Mutational analysis of a minibinder designed against S-adenosylmethionine decarboxylase

The target was a bacterial S-adenosylmethionine decarboxylase proenzyme.

Target sequence: MSHALSKHLLVDLYGCPADLLNDVTGLETVMIEAAQRAGATVINSMFHHFSPFGVSGVVVIQESHLTIHTWPEQGFAAVDLFTCGTQTKPRRALIHLKRALQSTRVEVRQFRRGQGDASPAKTGSSRNFGG

Starting binder sequence: NKKKKKLLKELEEQLKEMKEFMKRFEERMKELVKERGGDEELKKTIEEIKAALERYKRFLEFRIKEAS

All structures, and the effect of every mutation on binding, were computationally predicted rather than measured.

1. Leu32Trp/Arg55Val/Tyr56Ile gave far lower predicted affinity than the starting design, which remained the current lead. In the lead, Leu32 on helix 1 lay against target Ile43 and Asn44, while on helix 2 Tyr56 met target His69 and Trp71 and Arg55 had no consistent partner. The variant could not be placed reliably, leaving the responsible mutation unidentified.

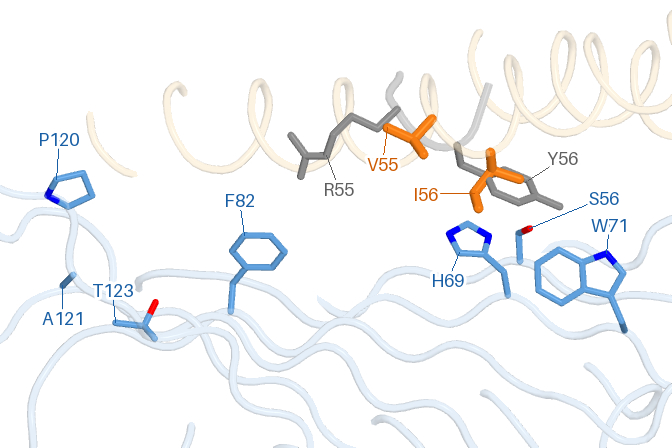
Tyr56Ile and Arg55Val near target His69, Trp71 and Phe82, with old side chains gray, new ones orange and target residues blue. Only one of the repeated predictions is pictured each time, with dashes for its possible hydrogen bonds; the text goes by what most predictions agree on, which may be fewer bonds.

2. Phe21His/Leu53Arg/Phe59Met underperformed severely in silico. Phe21, on helix 1, had covered target Met46, Phe47, His48 and Val58. On helix 2, Leu53 had also touched Val58, and Phe59 had grazed target Trp71. No dependable binding mode emerged, perhaps because polar side chains now faced a largely hydrophobic surface.

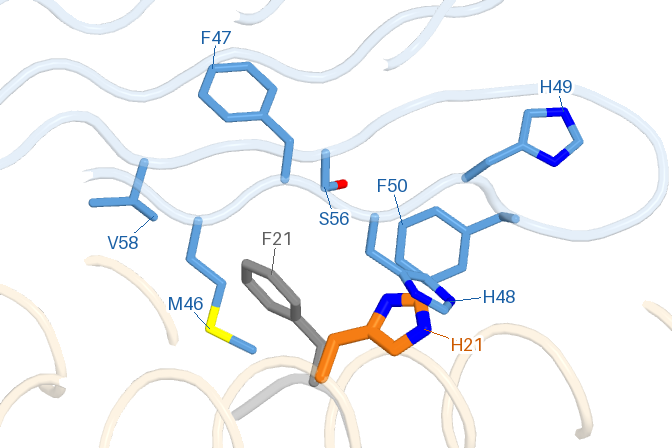
Phe21His, overlaid on the earlier design's pose, beside target Met46, Phe47, His48 and Val58.

3. With Glu17Pro, predicted affinity fell sharply. Glu17, on helix 1, had rested on target Phe50 and hydrogen-bonded to target His48 and the Ser51 backbone. Proline cannot reproduce those side-chain bonds and tends to distort helices, either of which could explain why no credible complex was obtained.

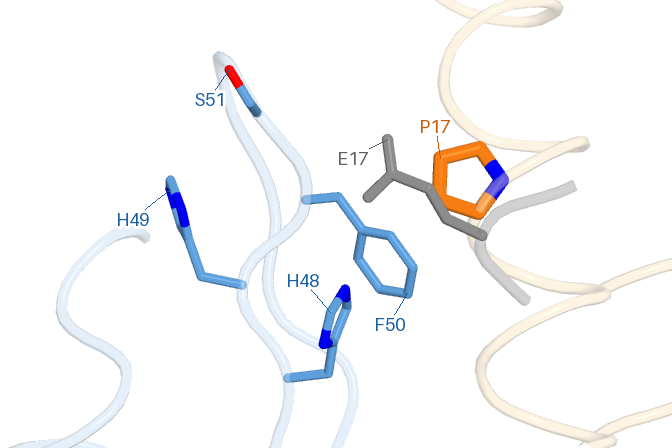
Glu17Pro beside target His48, Phe50 and Ser51.

4. Phe21Gln/Glu41Arg/Leu42Tyr also had much lower predicted affinity. Reversing the charge of Glu41 on helix 2 might have relieved repulsion from target Glu63, but the variant also gave up the aromatic packing of Phe21 and enlarged Leu42, which had skimmed target Val60. Its placement was too uncertain to assess these effects.

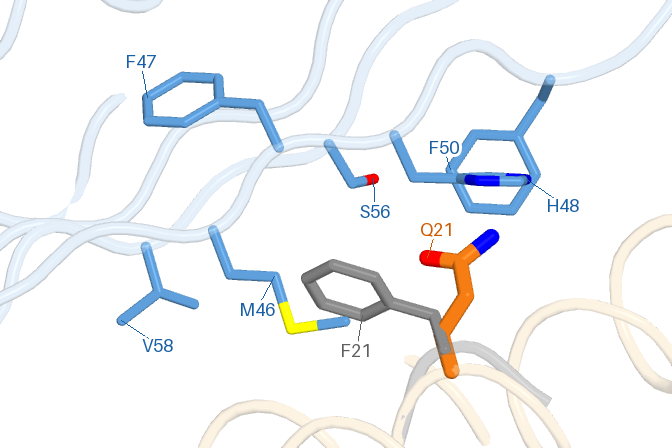
Phe21Gln, overlaid on the earlier design's pose, beside target Met46, Phe47, His48 and Val58.

5. For Phe21Met/Glu48Asp/Phe59His, predicted affinity was lower. Met21 still touched target Met46 and His48 and reached Ser56, but lost Phe47 and Val58. On helix 2, Asp48 met target His65 and formed a salt bridge with Arg113, while His59 stayed marginal to target Trp71. Reduced hydrophobic packing, including the loss of binder Leu53's contact with Val58, may have outweighed the gains.

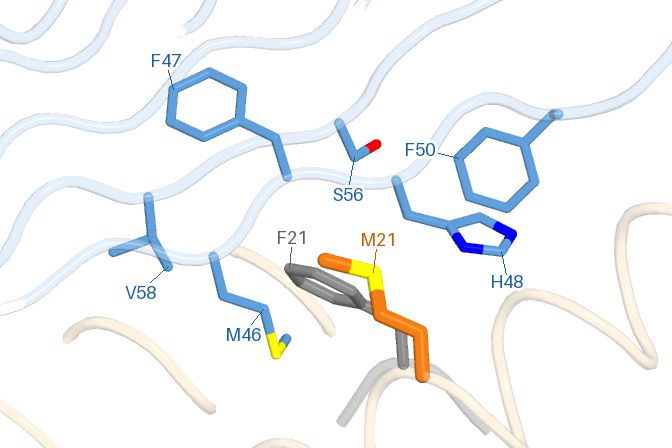
Phe21Met among target Met46, Phe47, His48, Ser56 and Val58.

6. Leu42Glu caused a large fall in predicted affinity and left no reliable pose. Leu42 had only brushed target Val60, so lost contact hardly explains the result. A charge here may have been costly to bury or may have disturbed packing between the binder's helices.

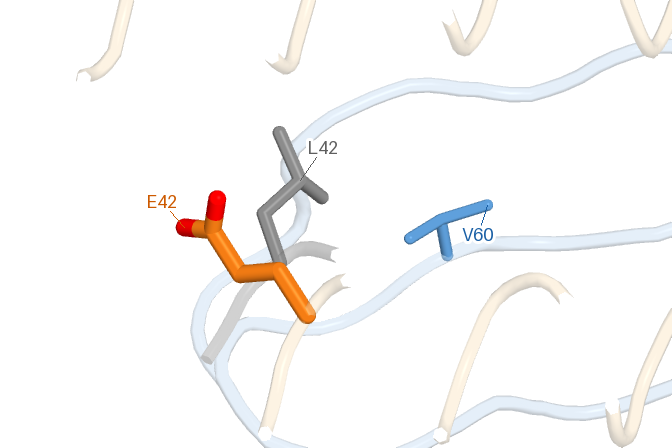
Leu42Glu near target Val60.

7. Leu42Asp/Lys44Arg/Glu48Arg, all on helix 2, underperformed by a wide margin in silico, with no credible complex. Lys44 had lacked a regular partner, and Glu48 had lightly touched target His65. An acid at position 42 was again a plausible cause, although Arg48 might also have been repelled by target Arg113.

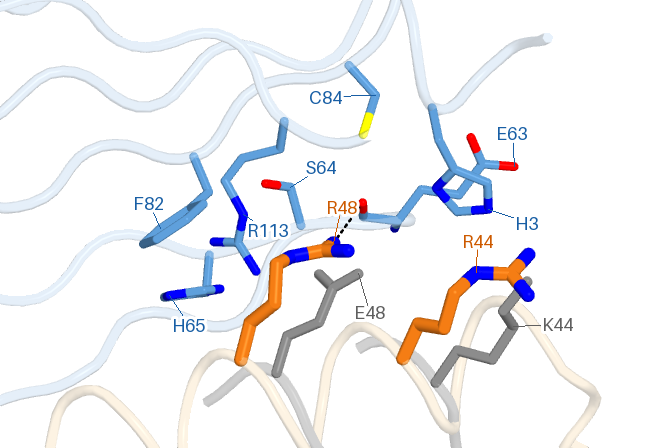
Glu48Arg and Lys44Arg near target His3, Glu63, His65 and Arg113.

8. Predicted affinity was far lower for Glu17Asp, which could not be positioned with confidence. Aspartate keeps the charge but is one methylene shorter. This suggested that the bonds to target His48 and Ser51, and the packing on Phe50, depended on glutamate's reach.

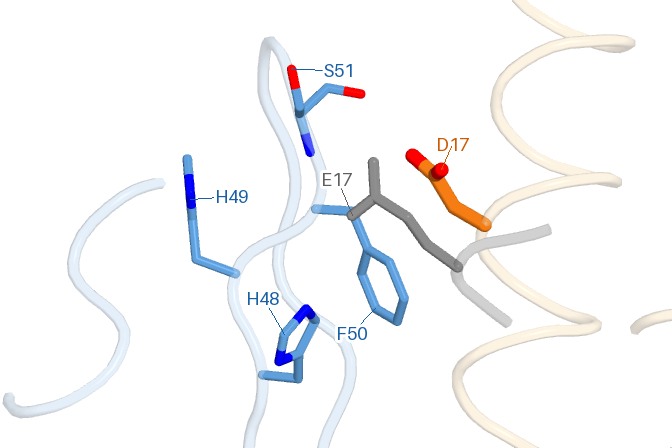
Glu17Asp beside target His48, Phe50 and Ser51.

9. Arg55Gly outperformed the starting design in silico and became the current lead. Neither residue engaged the target consistently. Elsewhere, binder Glu48 gained a salt bridge with target Arg113, and binder Phe21 lost contact with target Val58. Because glycine usually destabilizes helices and added no contact itself, the benefit was probably indirect.

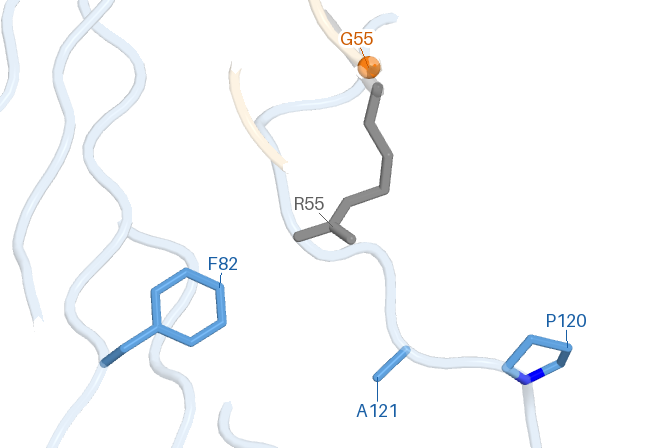
Arg55Gly near target Phe82, Pro120 and Ala121.

10. Leu53Trp lowered predicted affinity greatly relative to the new lead. Tryptophan kept the contact with target Val58 and added Gly57, but binder Glu48 lost its salt bridge and binder Phe59 left target Trp71. The bulky indole may have displaced helix 2 from the target's sheet.

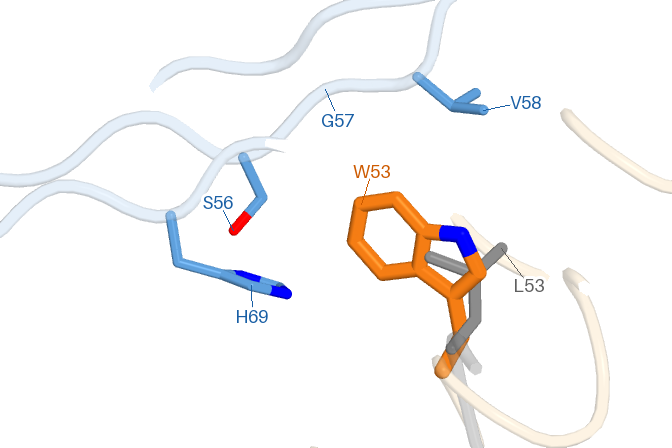
Leu53Trp beside target Gly57 and Val58.

11. Gln14Arg raised predicted affinity substantially and was carried forward with Arg55Gly. Gln14, on helix 1, had simply rested on target Phe50. Arginine packed against both Phe50 and Trp71 and hydrogen-bonded to the backbone of target Phe53 and Thr70. Its long chain and guanidinium group seemed well matched to aromatic rings bordered by backbone carbonyls. The binder also shifted, with Tyr56 trading target Trp71 for Phe129 and Phe25 reaching target Val58.

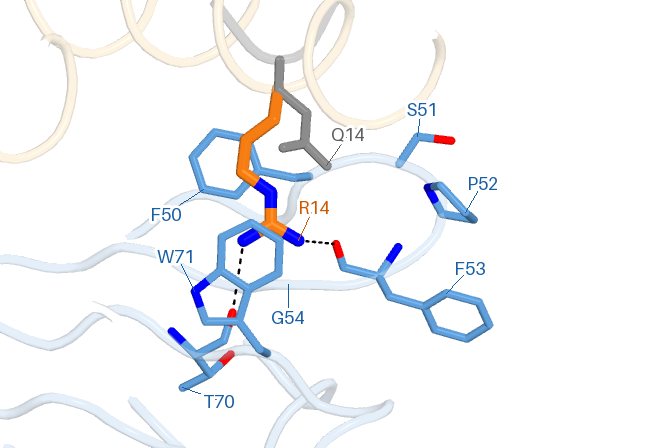
Gln14Arg among target Phe50, Phe53, Thr70 and Trp71.

12. Met18Leu, on helix 1, underperformed the current lead markedly in silico. Both residues packed on target Phe50, and the only contact lost was a distant hydrogen bond from binder Arg63 to the target Gly130 backbone. Branched leucine may have fitted less well than flexible methionine, but the contacts did not account for so large an effect.

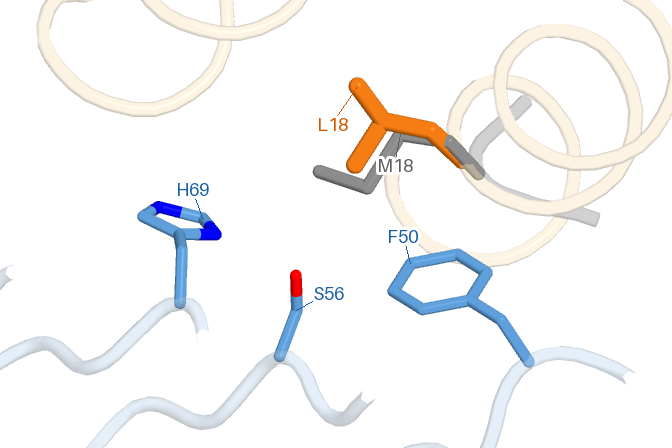
Met18Leu beside target Phe50, Ser56 and His69.

13. Predicted affinity fell with Glu48Met/Tyr56Ala/Phe59Tyr. Met48 exchanged the salt bridge to target Arg113 for packing on Phe82. Ala56 retained target His69 but lost Phe129, while Tyr59 touched both Phe129 and Trp71. Binder Arg14 and Arg63 also lost their bonds to the backbone of target Phe53 and Gly130, respectively, so the added packing may not have repaid the polar losses.

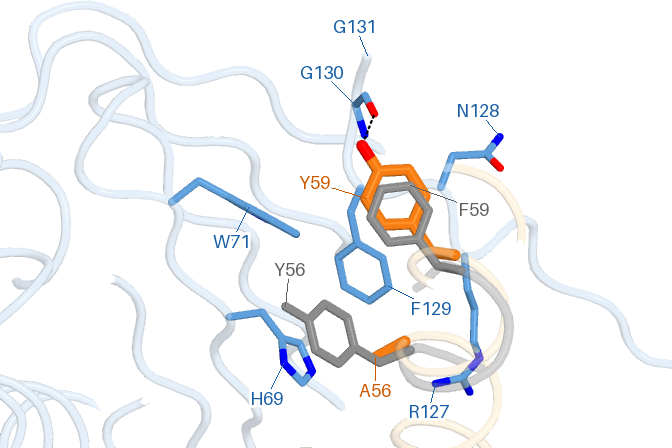
Phe59Tyr and Tyr56Ala near target His69, Trp71 and Phe129.

14. Tyr56Thr likewise had lower predicted affinity than the current lead. Threonine still packed on target His69 and hydrogen-bonded to it, but no longer reached Phe129. Binder Arg14 lost its bond to target Phe53, and binder Leu60 left target Trp71. The new bond was apparently insufficient compensation.

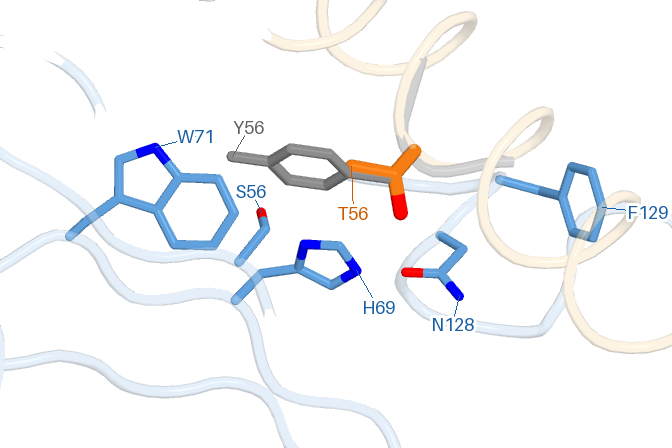
Tyr56Thr near target His69, Trp71 and Phe129.

15. Ala52Asn/Tyr56Ala/Phe59Tyr gave higher predicted affinity, and all three mutations entered the current lead. Ala52, on helix 2, had made no lasting contact, whereas Asn52 hydrogen-bonded to target Thr67 and His69 and packed against Thr67 and Phe129. Ala56 touched target His69 and Phe129, and Tyr59 spanned target Trp71, Phe129 and Gly130. Since variant 13 shared the latter two mutations, the difference pointed to gaining Asn52, keeping Glu48, or both.

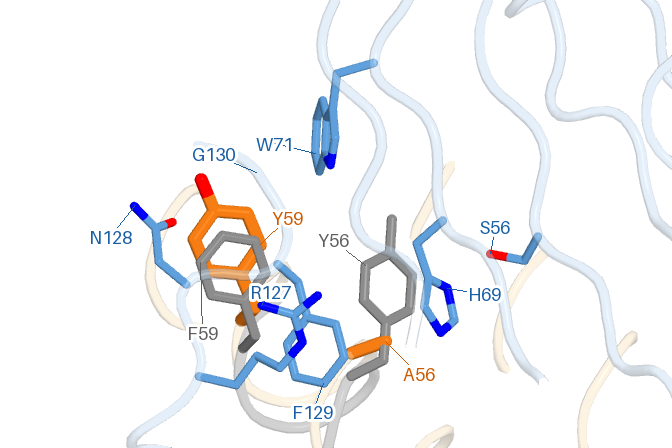
Phe59Tyr and Tyr56Ala beside target His69, Trp71, Phe129 and Gly130.

16. Leu32Met/Asn52Asp/Tyr59His produced a steep fall in predicted affinity. Met32 preserved the contacts with target Ile43 and Asn44. Asp52 abandoned target Thr67 and His69, bonded instead to His65, and lay close to the like-charged target Asp80. His59 engaged target Asn128 and Phe129 but lost Trp71 and Gly130. Repulsion at position 52 was a plausible contributor, though it was not tested alone.

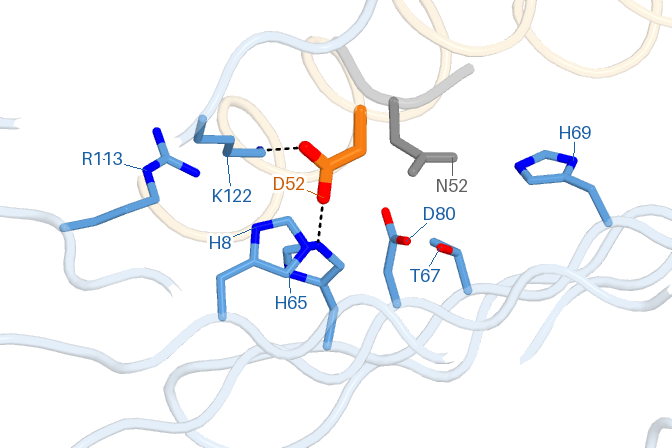
Asn52Asp among target His65, Thr67, His69 and Asp80.

17. Arg28Glu/Glu47Asp/Ala51Leu left predicted affinity essentially unchanged and was not retained. On helix 1, Glu28 lay against target Met46 as arginine had, suggesting that charge mattered little to this contact. On helix 2, position 47 still had no regular partner, and Leu51 only skimmed target Ala121.

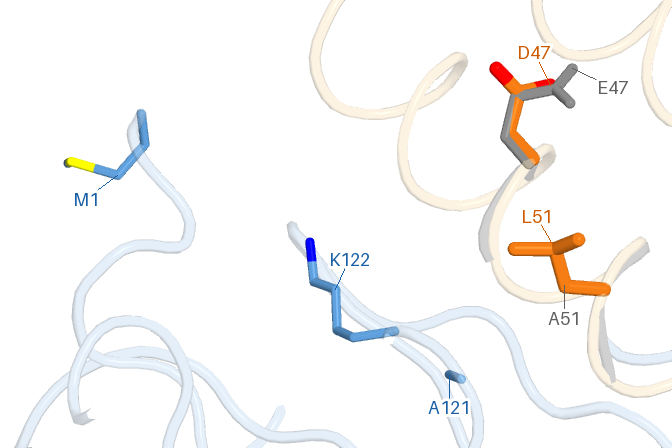
Ala51Leu and Glu47Asp near target Met1, Ala121 and Lys122.

18. Thr45Ile performed about as well as the current lead in silico and was not adopted. On helix 2, isoleucine kept threonine's contacts with target Ser64 and His65 and added Glu63, while binder Met29 lost target Val60. Both side chains are β-branched, and the hydroxyl appeared dispensable.

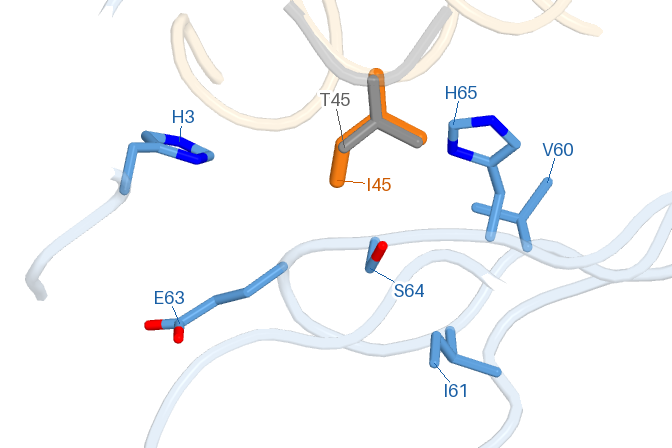
Thr45Ile beside target Glu63, Ser64 and His65.

The best design was therefore variant 15, carrying Gln14Arg/Ala52Asn/Arg55Gly/Tyr56Ala/Phe59Tyr. Its interface was modelled with confidence, and its predicted affinity was far higher than that of the starting design.

Final binder sequence: NKKKKKLLKELEERLKEMKEFMKRFEERMKELVKERGGDEELKKTIEEIKANLEGAKRYLEFRIKEAS

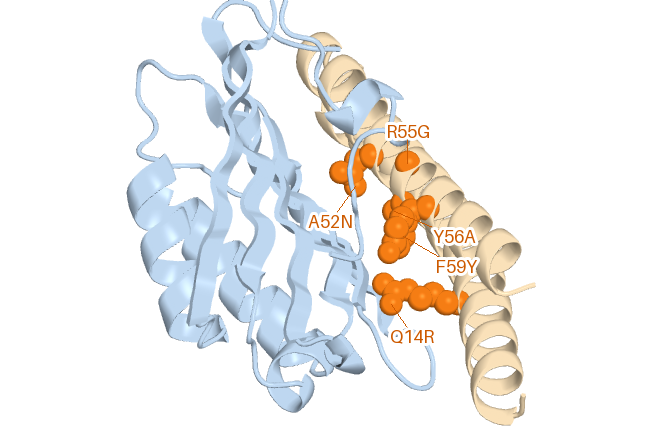
The final complex, with the target pale blue, the binder pale orange and side chains differing from the start shown as orange spheres.

On helix 1, the predictions favored arginine at position 14, reaching target Phe50, Trp71 and the Thr70 backbone, glutamate at 17, bonding to target His48 and Ser51, and methionine at 18 against Phe50. Phe21, Phe25, Met29 and Leu32 covered the largely hydrophobic target surface around Ile43, Met46, Val58 and Val60. Every replacement of Phe21 fared worse, although always alongside other mutations.

On helix 2, the favored design placed an acid at 48 opposite target Arg113, Ile49 against target Val58 and His65, and a neutral amide at 52 between target Thr67 and His69. Glycine was preferred to arginine at 55, for unclear reasons. Ala56 and Tyr59, near target Trp71 and Phe129, were favored only in combination with Asn52 and Glu48. Position 45 tolerated isoleucine, and positions 28, 47 and 51 tolerated a joint change. The predictions argued against aspartate or proline at 17, leucine at 18, an acid at 42, tryptophan at 53, threonine at 56 and, less certainly, a negative charge at 52 beside target Asp80.